The target was the flagellar biosynthesis protein FlgN from Eubacteriales, possibly represented here by a single domain. Its site was a long, mostly helical surface, with hydrophobic side chains interspersed among charged and polar ones. The binder was a 68-residue minibinder.

Target sequence: MEYEKLNALFNVLNEETRIYEEILKLSREKKDIVIEGKVAELEKITKIEQSLVVNLGKLETLREKCVEEIADQLNIKPSELTITELSKHLNEENSKKLIECKTKLENILKELKEINQLNSKLIKNSLDYIDFSLNILSAASETNNNYNNDGEVSGGSKRTFMDIKL

Starting binder sequence: MKDFKKLMKEVMMGILKNAIEIHEELIKKGVNSEAIQEYLEIYKKAYEDLKKQLEYLEELEKEEEEEN

Predicted starting complex, target first:
Amino acid sequence: MEYEKLNALFNVLNEETRIYEEILKLSREKKDIVIEGKVAELEKITKIEQSLVVNLGKLETLREKCVEEIADQLNIKPSELTITELSKHLNEENSKKLIECKTKLENILKELKEINQLNSKLIKNSLDYIDFSLNILSAASETNNNYNNDGEVSGGSKRTFMDIKL
Amino acid sequence: MKDFKKLMKEVMMGILKNAIEIHEELIKKGVNSEAIQEYLEIYKKAYEDLKKQLEYLEELEKEEEEEN
């Protein structure tokens, strides 16, 4: 097994793990932000999440390149190479290290899948409560629109809150 | 590598799906800005790209079953 290709794979897996851990932390923070109805913070977090997903896409491309090179060396189809199969070709130390990476990633990904499902439910429930608060704000904004219509005759004063009623 | 391929895409799709739902509900409720619409389009495009990648993986699995 070429040492440099194996080290490159470890580096990518470790970086992917770090990013998934960061996303997990953000997903936990998003839960609280949704419950509290903090729209601006929610937008900030979703922007960060999108940036991290882009980075994960780049890392996946790098990982699959590493896997193709390793699979060629082992005379195995890249699509069939698993971490378990690769570990059989490594010394005891590197095999243990690779299995630990796999286990850690599996746990993080499973927890993320669960928290994604929880957050989906919380978003629906909390947005219903935000809708009540936004309707109060819309009533105040409609008052301002009435002032604008009385004091300023322009064709374009229909605001975001007017669009809510659909 | 066969490990995680589908799971990673499912996780990323779930993150983007939640972001899409948040922004669609805000727009529907009248909290609408150019920034919200721009991010919604970015999230939808990223989601569709991941969906295509997942469909490609499923197609490859089908082809391998037919060859075996």

All structures were computed, and every effect on binding was a judgment drawn from a predicted interface, not a measurement.

At the start, the binder's N-terminal loop lay near target I83 and K102. Its first helix ran past target Y20, L109 and N116 toward L42 and I123, while its second helix met target T46, K47 and Q50. Each round applied one or more swaps to the reference, meaning the best design up to that point, which was initially the starting binder. Swaps always name binder residues.

In round 1, F4Q+E25D was likely a setback for binding. In the N-terminal loop, binder F4 had rested against target I83, K102, L105, E106 and L109. Glutamine hydrogen-bonded to the K102 backbone and still touched E106, but left the hydrophobic residues, and binder K2 lost its backbone hydrogen bond to target L81. On the first helix, D25 met target L127 as E25 had. Removing the aromatic ring was the more plausible cause, although the swaps were not separated. Neither was kept.

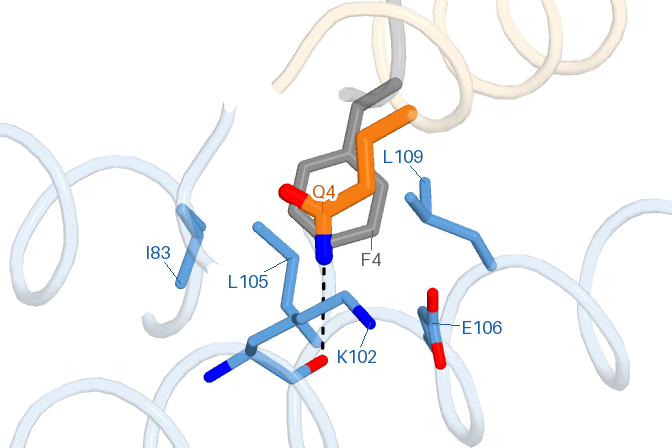
F4Q beside target I83, K102, L105, E106 and L109, with the old side chain gray, the new one orange and target residues blue. Throughout, dashed lines are the polar contacts of just the one model drawn; the description keeps to bonds found in a majority of the models.

In round 2, with E10V+V11I in its first helix, the binder was predicted to bind about as well as the reference. Valine at position 10 gave up a salt bridge to target K113 and found no lasting partner. I11 reproduced the contacts of V11 with target L109, L112 and K113, and its backbone hydrogen bond to N116. The binder settled somewhat differently, and its D3 lost a salt bridge to target K102. These exposed charge pairs appeared dispensable, perhaps because water competes for them. The reference stayed.

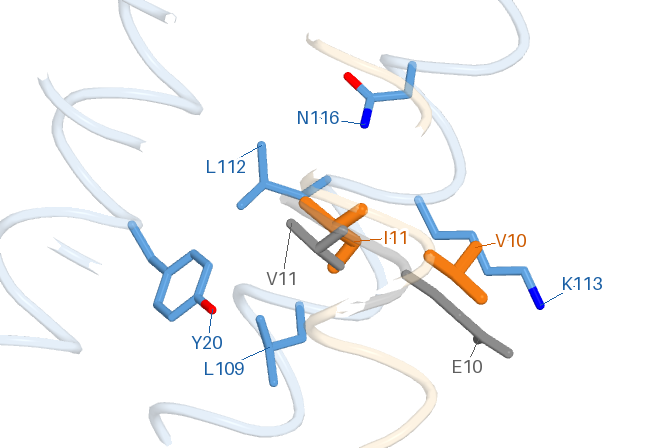
E10V+V11I with target Y20, L109, L112, K113 and N116.

In terms of predicted binding, E25K+V31I in round 3 was an improvement over the reference. Late in the first helix, binder E25 had touched only target L127. Lysine also lay along I123 and K124 and hydrogen-bonded to the K124 backbone. In the following loop, I31 met target I130 where V31 had met L134. A long, positive side chain plausibly suited a surface with both hydrophobic residues and the acidic target D128, but the credit belonged to the pair. Both swaps were carried into the new reference.

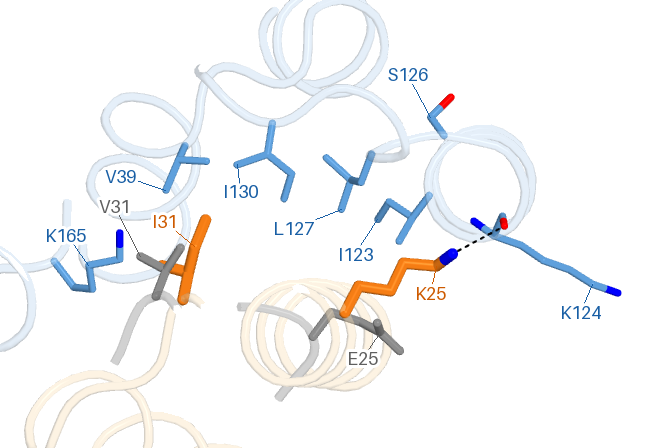
E25K+V31I with target V39, I123, K124, L127, I130 and K165.

In round 4, L7F+L26V was likely a loss for binding and was dropped. Early in the first helix, F7 extended the leucine's contact with target L109 to K110 and K113, while binder E10 and V11 lost touch with K113. Near the helix's other end, L26 had rested on target V39, whereas the shorter valine only grazed L42. Either the ring's intrusion or the valine's limited reach could have been responsible.

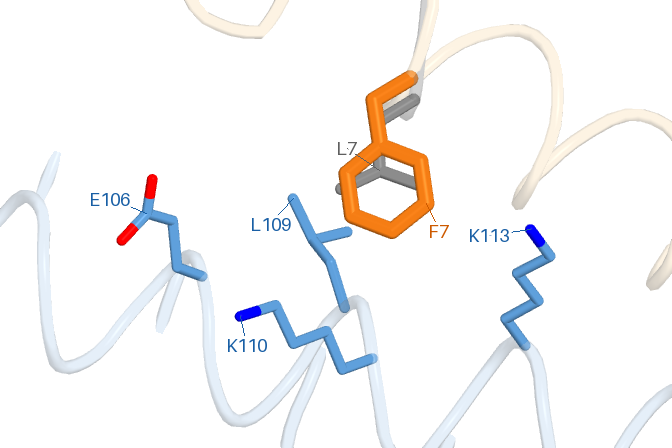
L7F with target E106, L109, K110 and K113.

With L7A alone, in round 5, the binder was expected to hold the target much as the reference did. Alanine retained only a faint contact with target L109, and binder E10 again lost its salt bridge to K113. The leucine therefore seemed to contribute little, perhaps because binder F4, M8 and V11 also covered L109. The swap was not adopted.

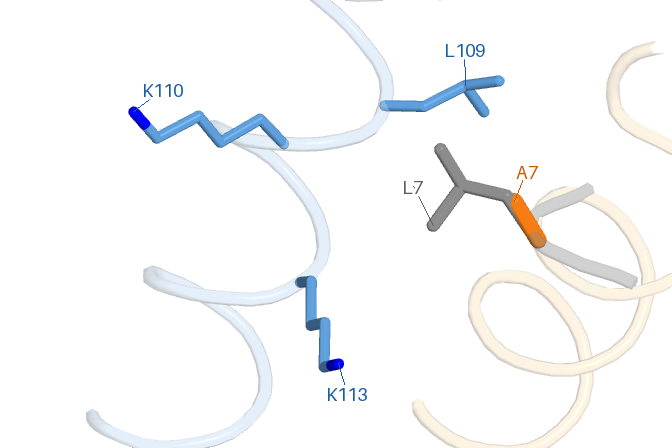
L7A with target L109, K110 and K113.

For modelled binding, M8F+K25E in round 6 was a step backward. On the first helix, F8 met the same target residues as methionine: Y20, R63, L105 and L109. Restoring glutamate at position 25 removed the contacts with target I123 and K124 and placed a negative charge near D128. That repulsion offered an explanation consistent with round 3, although a poorer fit of the rigid ring could not be excluded. The reference kept M8 and K25.

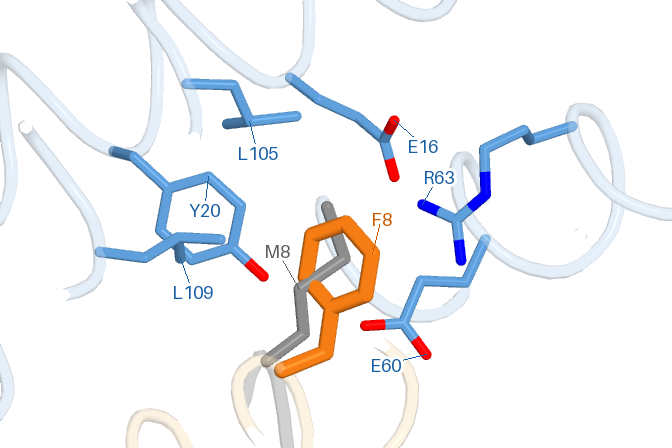
M8F with target E16, Y20, E60, R63, L105 and L109.

In round 7, I22M was likely detrimental to binding and was set aside. Binder I22, on the first helix, had sat against target L42 and I123. Methionine kept both and reached V34 as well, but binder M12, A19 and E21 lost their contacts with target L56, T46 and I123, respectively. Although other contacts formed, the compact, branched isoleucine may have seated the helix better than a longer, flexible chain.

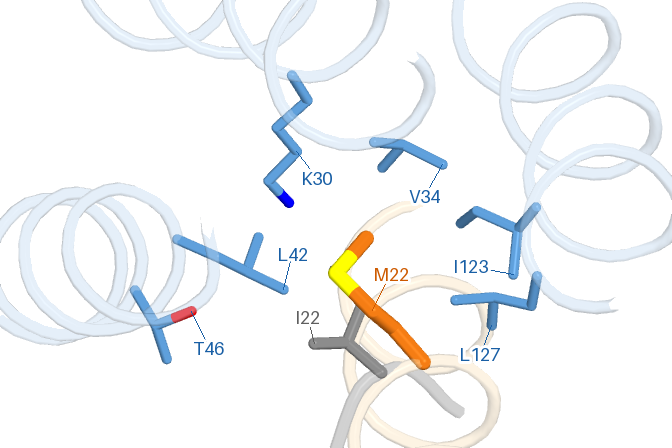
I22M with target K30, V34, L42, T46, I123 and L127.

Carrying K2R+E21D in round 8, the binder was computed to bind on a par with the reference. In the N-terminal loop, R2 preserved the backbone hydrogen bond to target L81 but lost the lysine's salt bridge to E80 and its contact with T82. On the first helix, E21 had lain against target I123 and K124, whereas the shorter aspartate merely brushed S120 and I123. These side-chain contacts appeared to matter little, and the reference was unchanged.

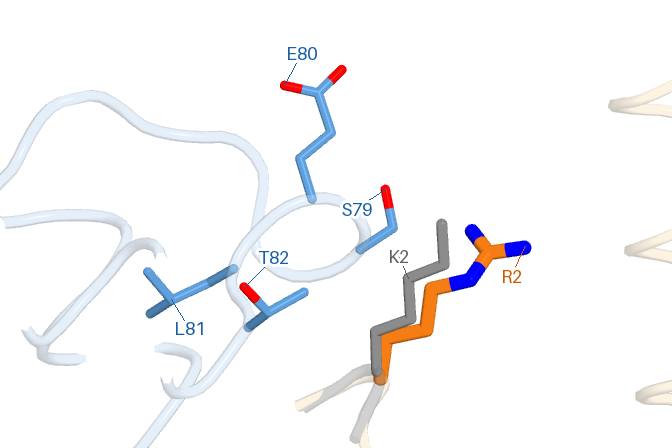
K2R with target S79, E80, L81 and T82.

In predicted affinity, N18W+L26T in round 9 fell below the reference. Midway along the first helix, binder N18 had hydrogen-bonded to the backbone of target N116 and touched S120 and I123. Tryptophan lost that bond and lay against K30, V34, N119 and I123, and the binder moved on the target. T26 lost the leucine's contact with target V39 without replacing it. Excess bulk at one position and lost hydrophobic reach at the other were both plausible causes, and the pair was discarded.

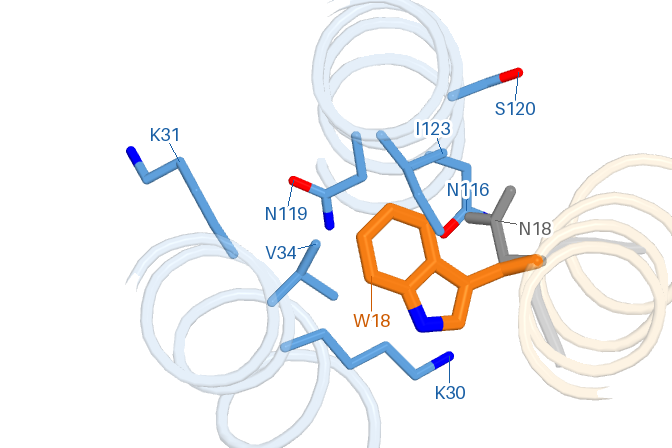
N18W with target K30, K31, V34, N116, N119, S120 and I123.

In round 10, G30S was likely a severe setback for binding. Neither residue, in the loop between the binder's helices, made a persistent target contact. Far away, binder M1 and K2 lost their backbone hydrogen bonds to target E64 and L81, and binder F4 left target L109. Local contacts did not explain the result. Glycine can adopt backbone angles that are unfavorable for other residues, so it may have been needed for the turn. G30 was retained.

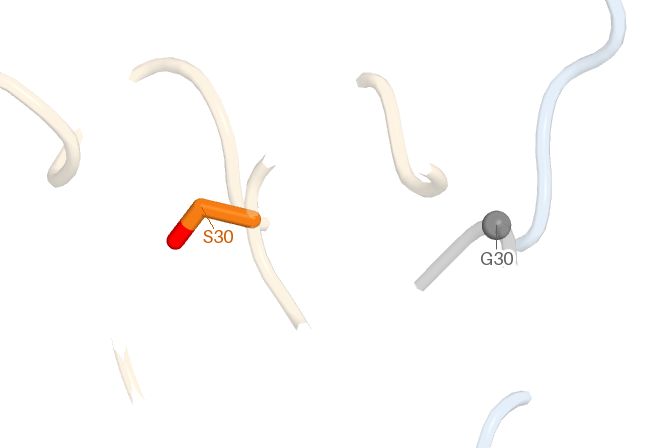
G30S, with the old binder laid onto the new pose and no target residue close enough to be drawn.

With L26Q+Y39A in round 11, the binder was predicted to bind more loosely, and neither swap was kept. Polar Q26 only skimmed target V39, which leucine had contacted well. On the second helix, binder Y39 had leaned on target K47, whereas alanine touched Q50. As in rounds 4 and 9, a predicted loss accompanied the replacement of L26, which suggested a need for leucine there, though a second swap was present each time.

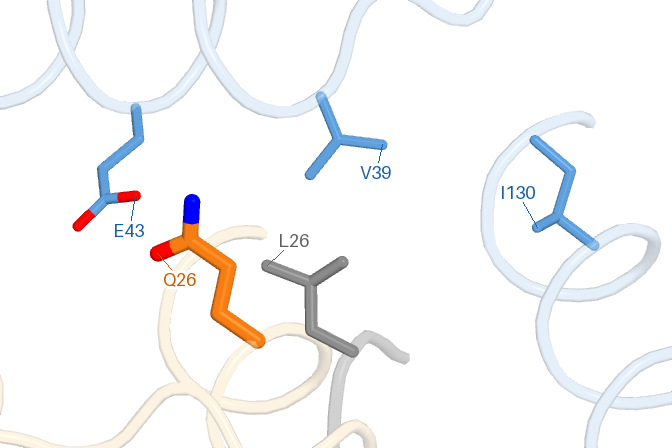
L26Q with target V39, E43 and I130.

In terms of computed binding, L7I in round 12 was neither a gain nor a loss. Isoleucine met target L109 just as leucine had. Together with L7A, this suggested that the position tolerated aliphatic side chains of different sizes and shapes. The reference kept L7.

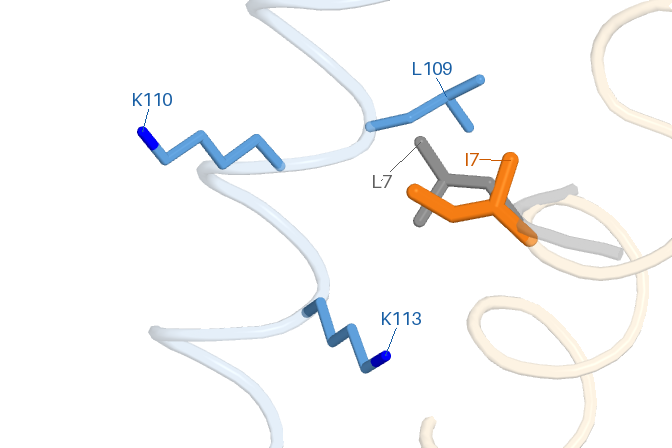
L7I with target L109, K110 and K113.

In round 13, K2R alone likely made no real difference to binding and was not carried forward. Arginine kept the backbone hydrogen bond to target L81 and the contact with T82, but lacked the salt bridge to E80. As in round 8, that charge pair appeared unnecessary, and the backbone bond formed with either side chain.

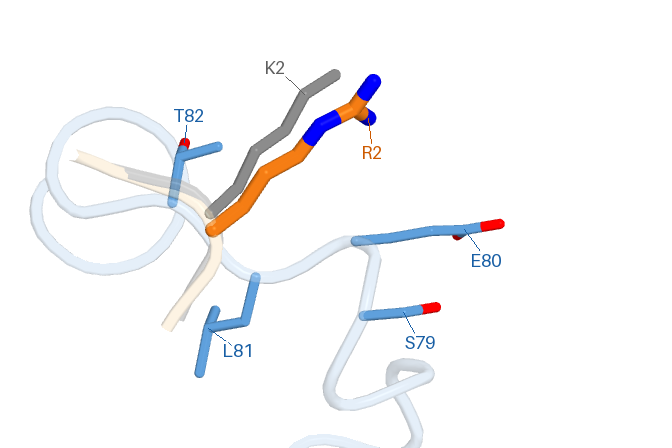
K2R on its own with target S79, E80, L81 and T82.

Bearing M8Y+I15Q in round 14, the binder was expected to bind far more weakly. Y8 retained the methionine's contacts with target Y20, R63, L105 and L109. Further along the first helix, I15 had lain against target I23 and E49; glutamine kept I23, left E49 and hydrogen-bonded to S27 and N116. Binder K9 also lost its salt bridge to target E60, and binder L26 left target V39. The new bonds may not have repaid the cost of placing polar groups among hydrophobic residues, or the ring may have fitted poorly. Both swaps were dropped.

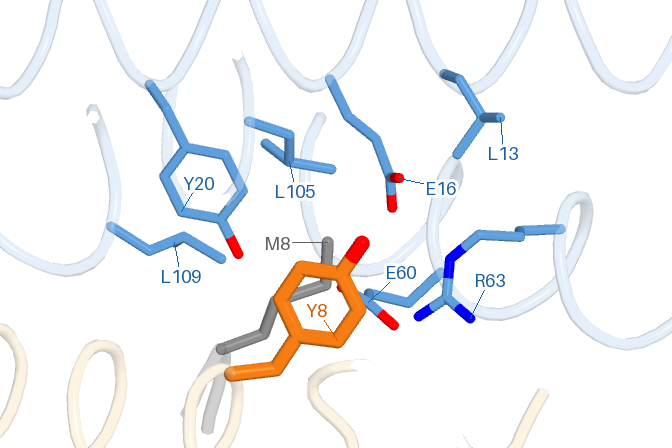
M8Y with target L13, E16, Y20, E60, R63, L105 and L109.

For predicted binding, M12Q in round 15 was a step forward. Binder M12, on the first helix, had rested against target V53 and L56. Glutamine, of similar length, preserved both contacts and added a hydrogen bond to target Y20. Elsewhere, binder L16 gained a contact with target Q50, and binder K29 a salt bridge to target D131. The amide probably helped by engaging the tyrosine without sacrificing the hydrophobic contacts. This design became the reference.

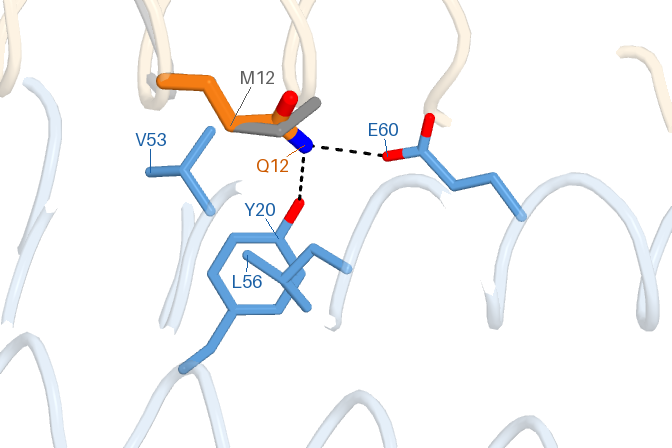
M12Q with target Y20, V53, L56 and E60.

In round 16, Y39N was likely neutral for binding. On the second helix, asparagine exchanged the tyrosine's contact with target K47 for a hydrogen bond to target E43, which binder H23 also engaged. The polar interactions may have offset the loss of the ring. The reference was unchanged.

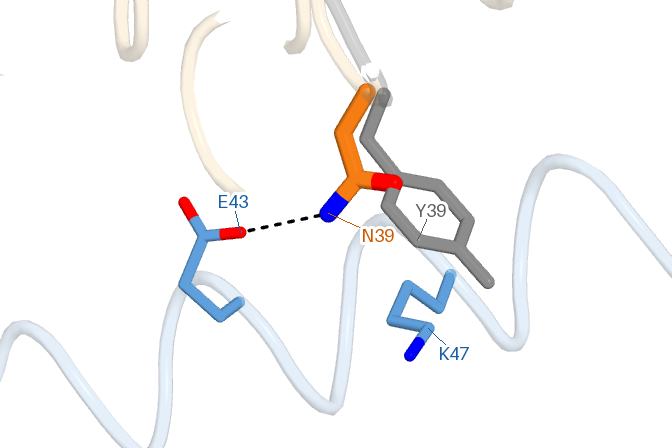
Y39N with target E43 and K47.

With V11W+N18L in round 17, the binder was predicted to bind much more poorly, and it could not be placed reliably on the target. Binder V11 had nestled against target L109, L112 and K113, and both V11 and N18 had hydrogen-bonded with target N116. Tryptophan may have been too large for the valine's space, and leucine has no side-chain hydrogen-bonding group. Without a trustworthy structure, these explanations remained conjecture. The pair was not kept.

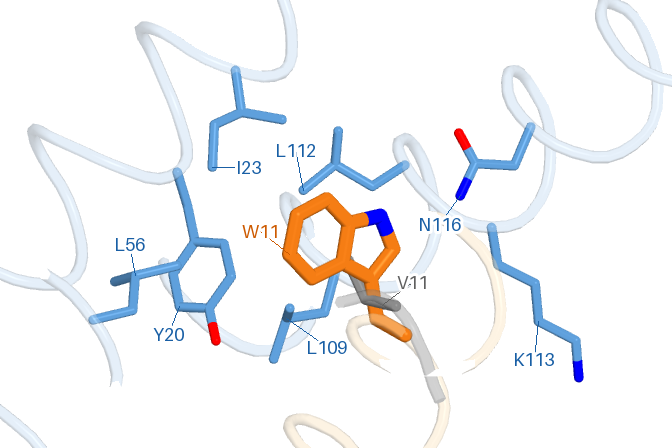
V11W with target Y20, I23, L56, L109, L112, K113 and N116.

The best design overall was the reference from round 15, carrying M12Q+E25K+V31I. It was predicted to bind better than the starting binder, and its interface was modelled with confidence. In that model, binder K25 formed a salt bridge with target D128, and binder I31 lay against target V39 and K165.

Final binder sequence: MKDFKKLMKEVQMGILKNAIEIHEKLIKKGINSEAIQEYLEIYKKAYEDLKKQLEYLEELEKEEEEEN

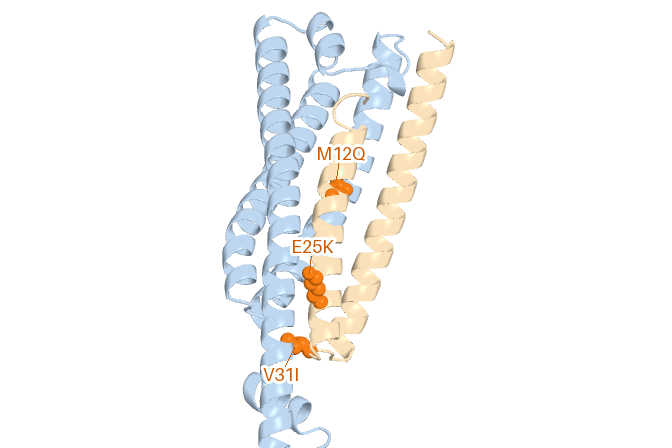
The whole final complex, with the target pale blue, the binder pale orange and the side chains that differ from the start as orange spheres.

Overall, the predictions favored a binder whose first helix and preceding loop presented well-fitted hydrophobic side chains: F4 and M8 toward target L105 and L109, V11 toward L112, I15 toward I23, I22 toward L42 and I123, and L26 toward V39. Polar residues were favored where the target offered a partner, with binder Q12 at target Y20, binder N18 at the target N116 backbone, and binder K25, introduced with I31, near target D128. Single swaps supported Q12, I22 and the glycine at loop position 30; the other preferences rested on paired swaps. Binder positions 2, 7, 10, 21 and 39 tolerated at least some changes, as did position 11 with isoleucine. The predictions argued against replacing G30 or putting methionine at 22 and, less conclusively, against aromatic bulk at 8, 11 or 18, shorter or polar residues at 4, 15 or 26, and a negative charge at 25.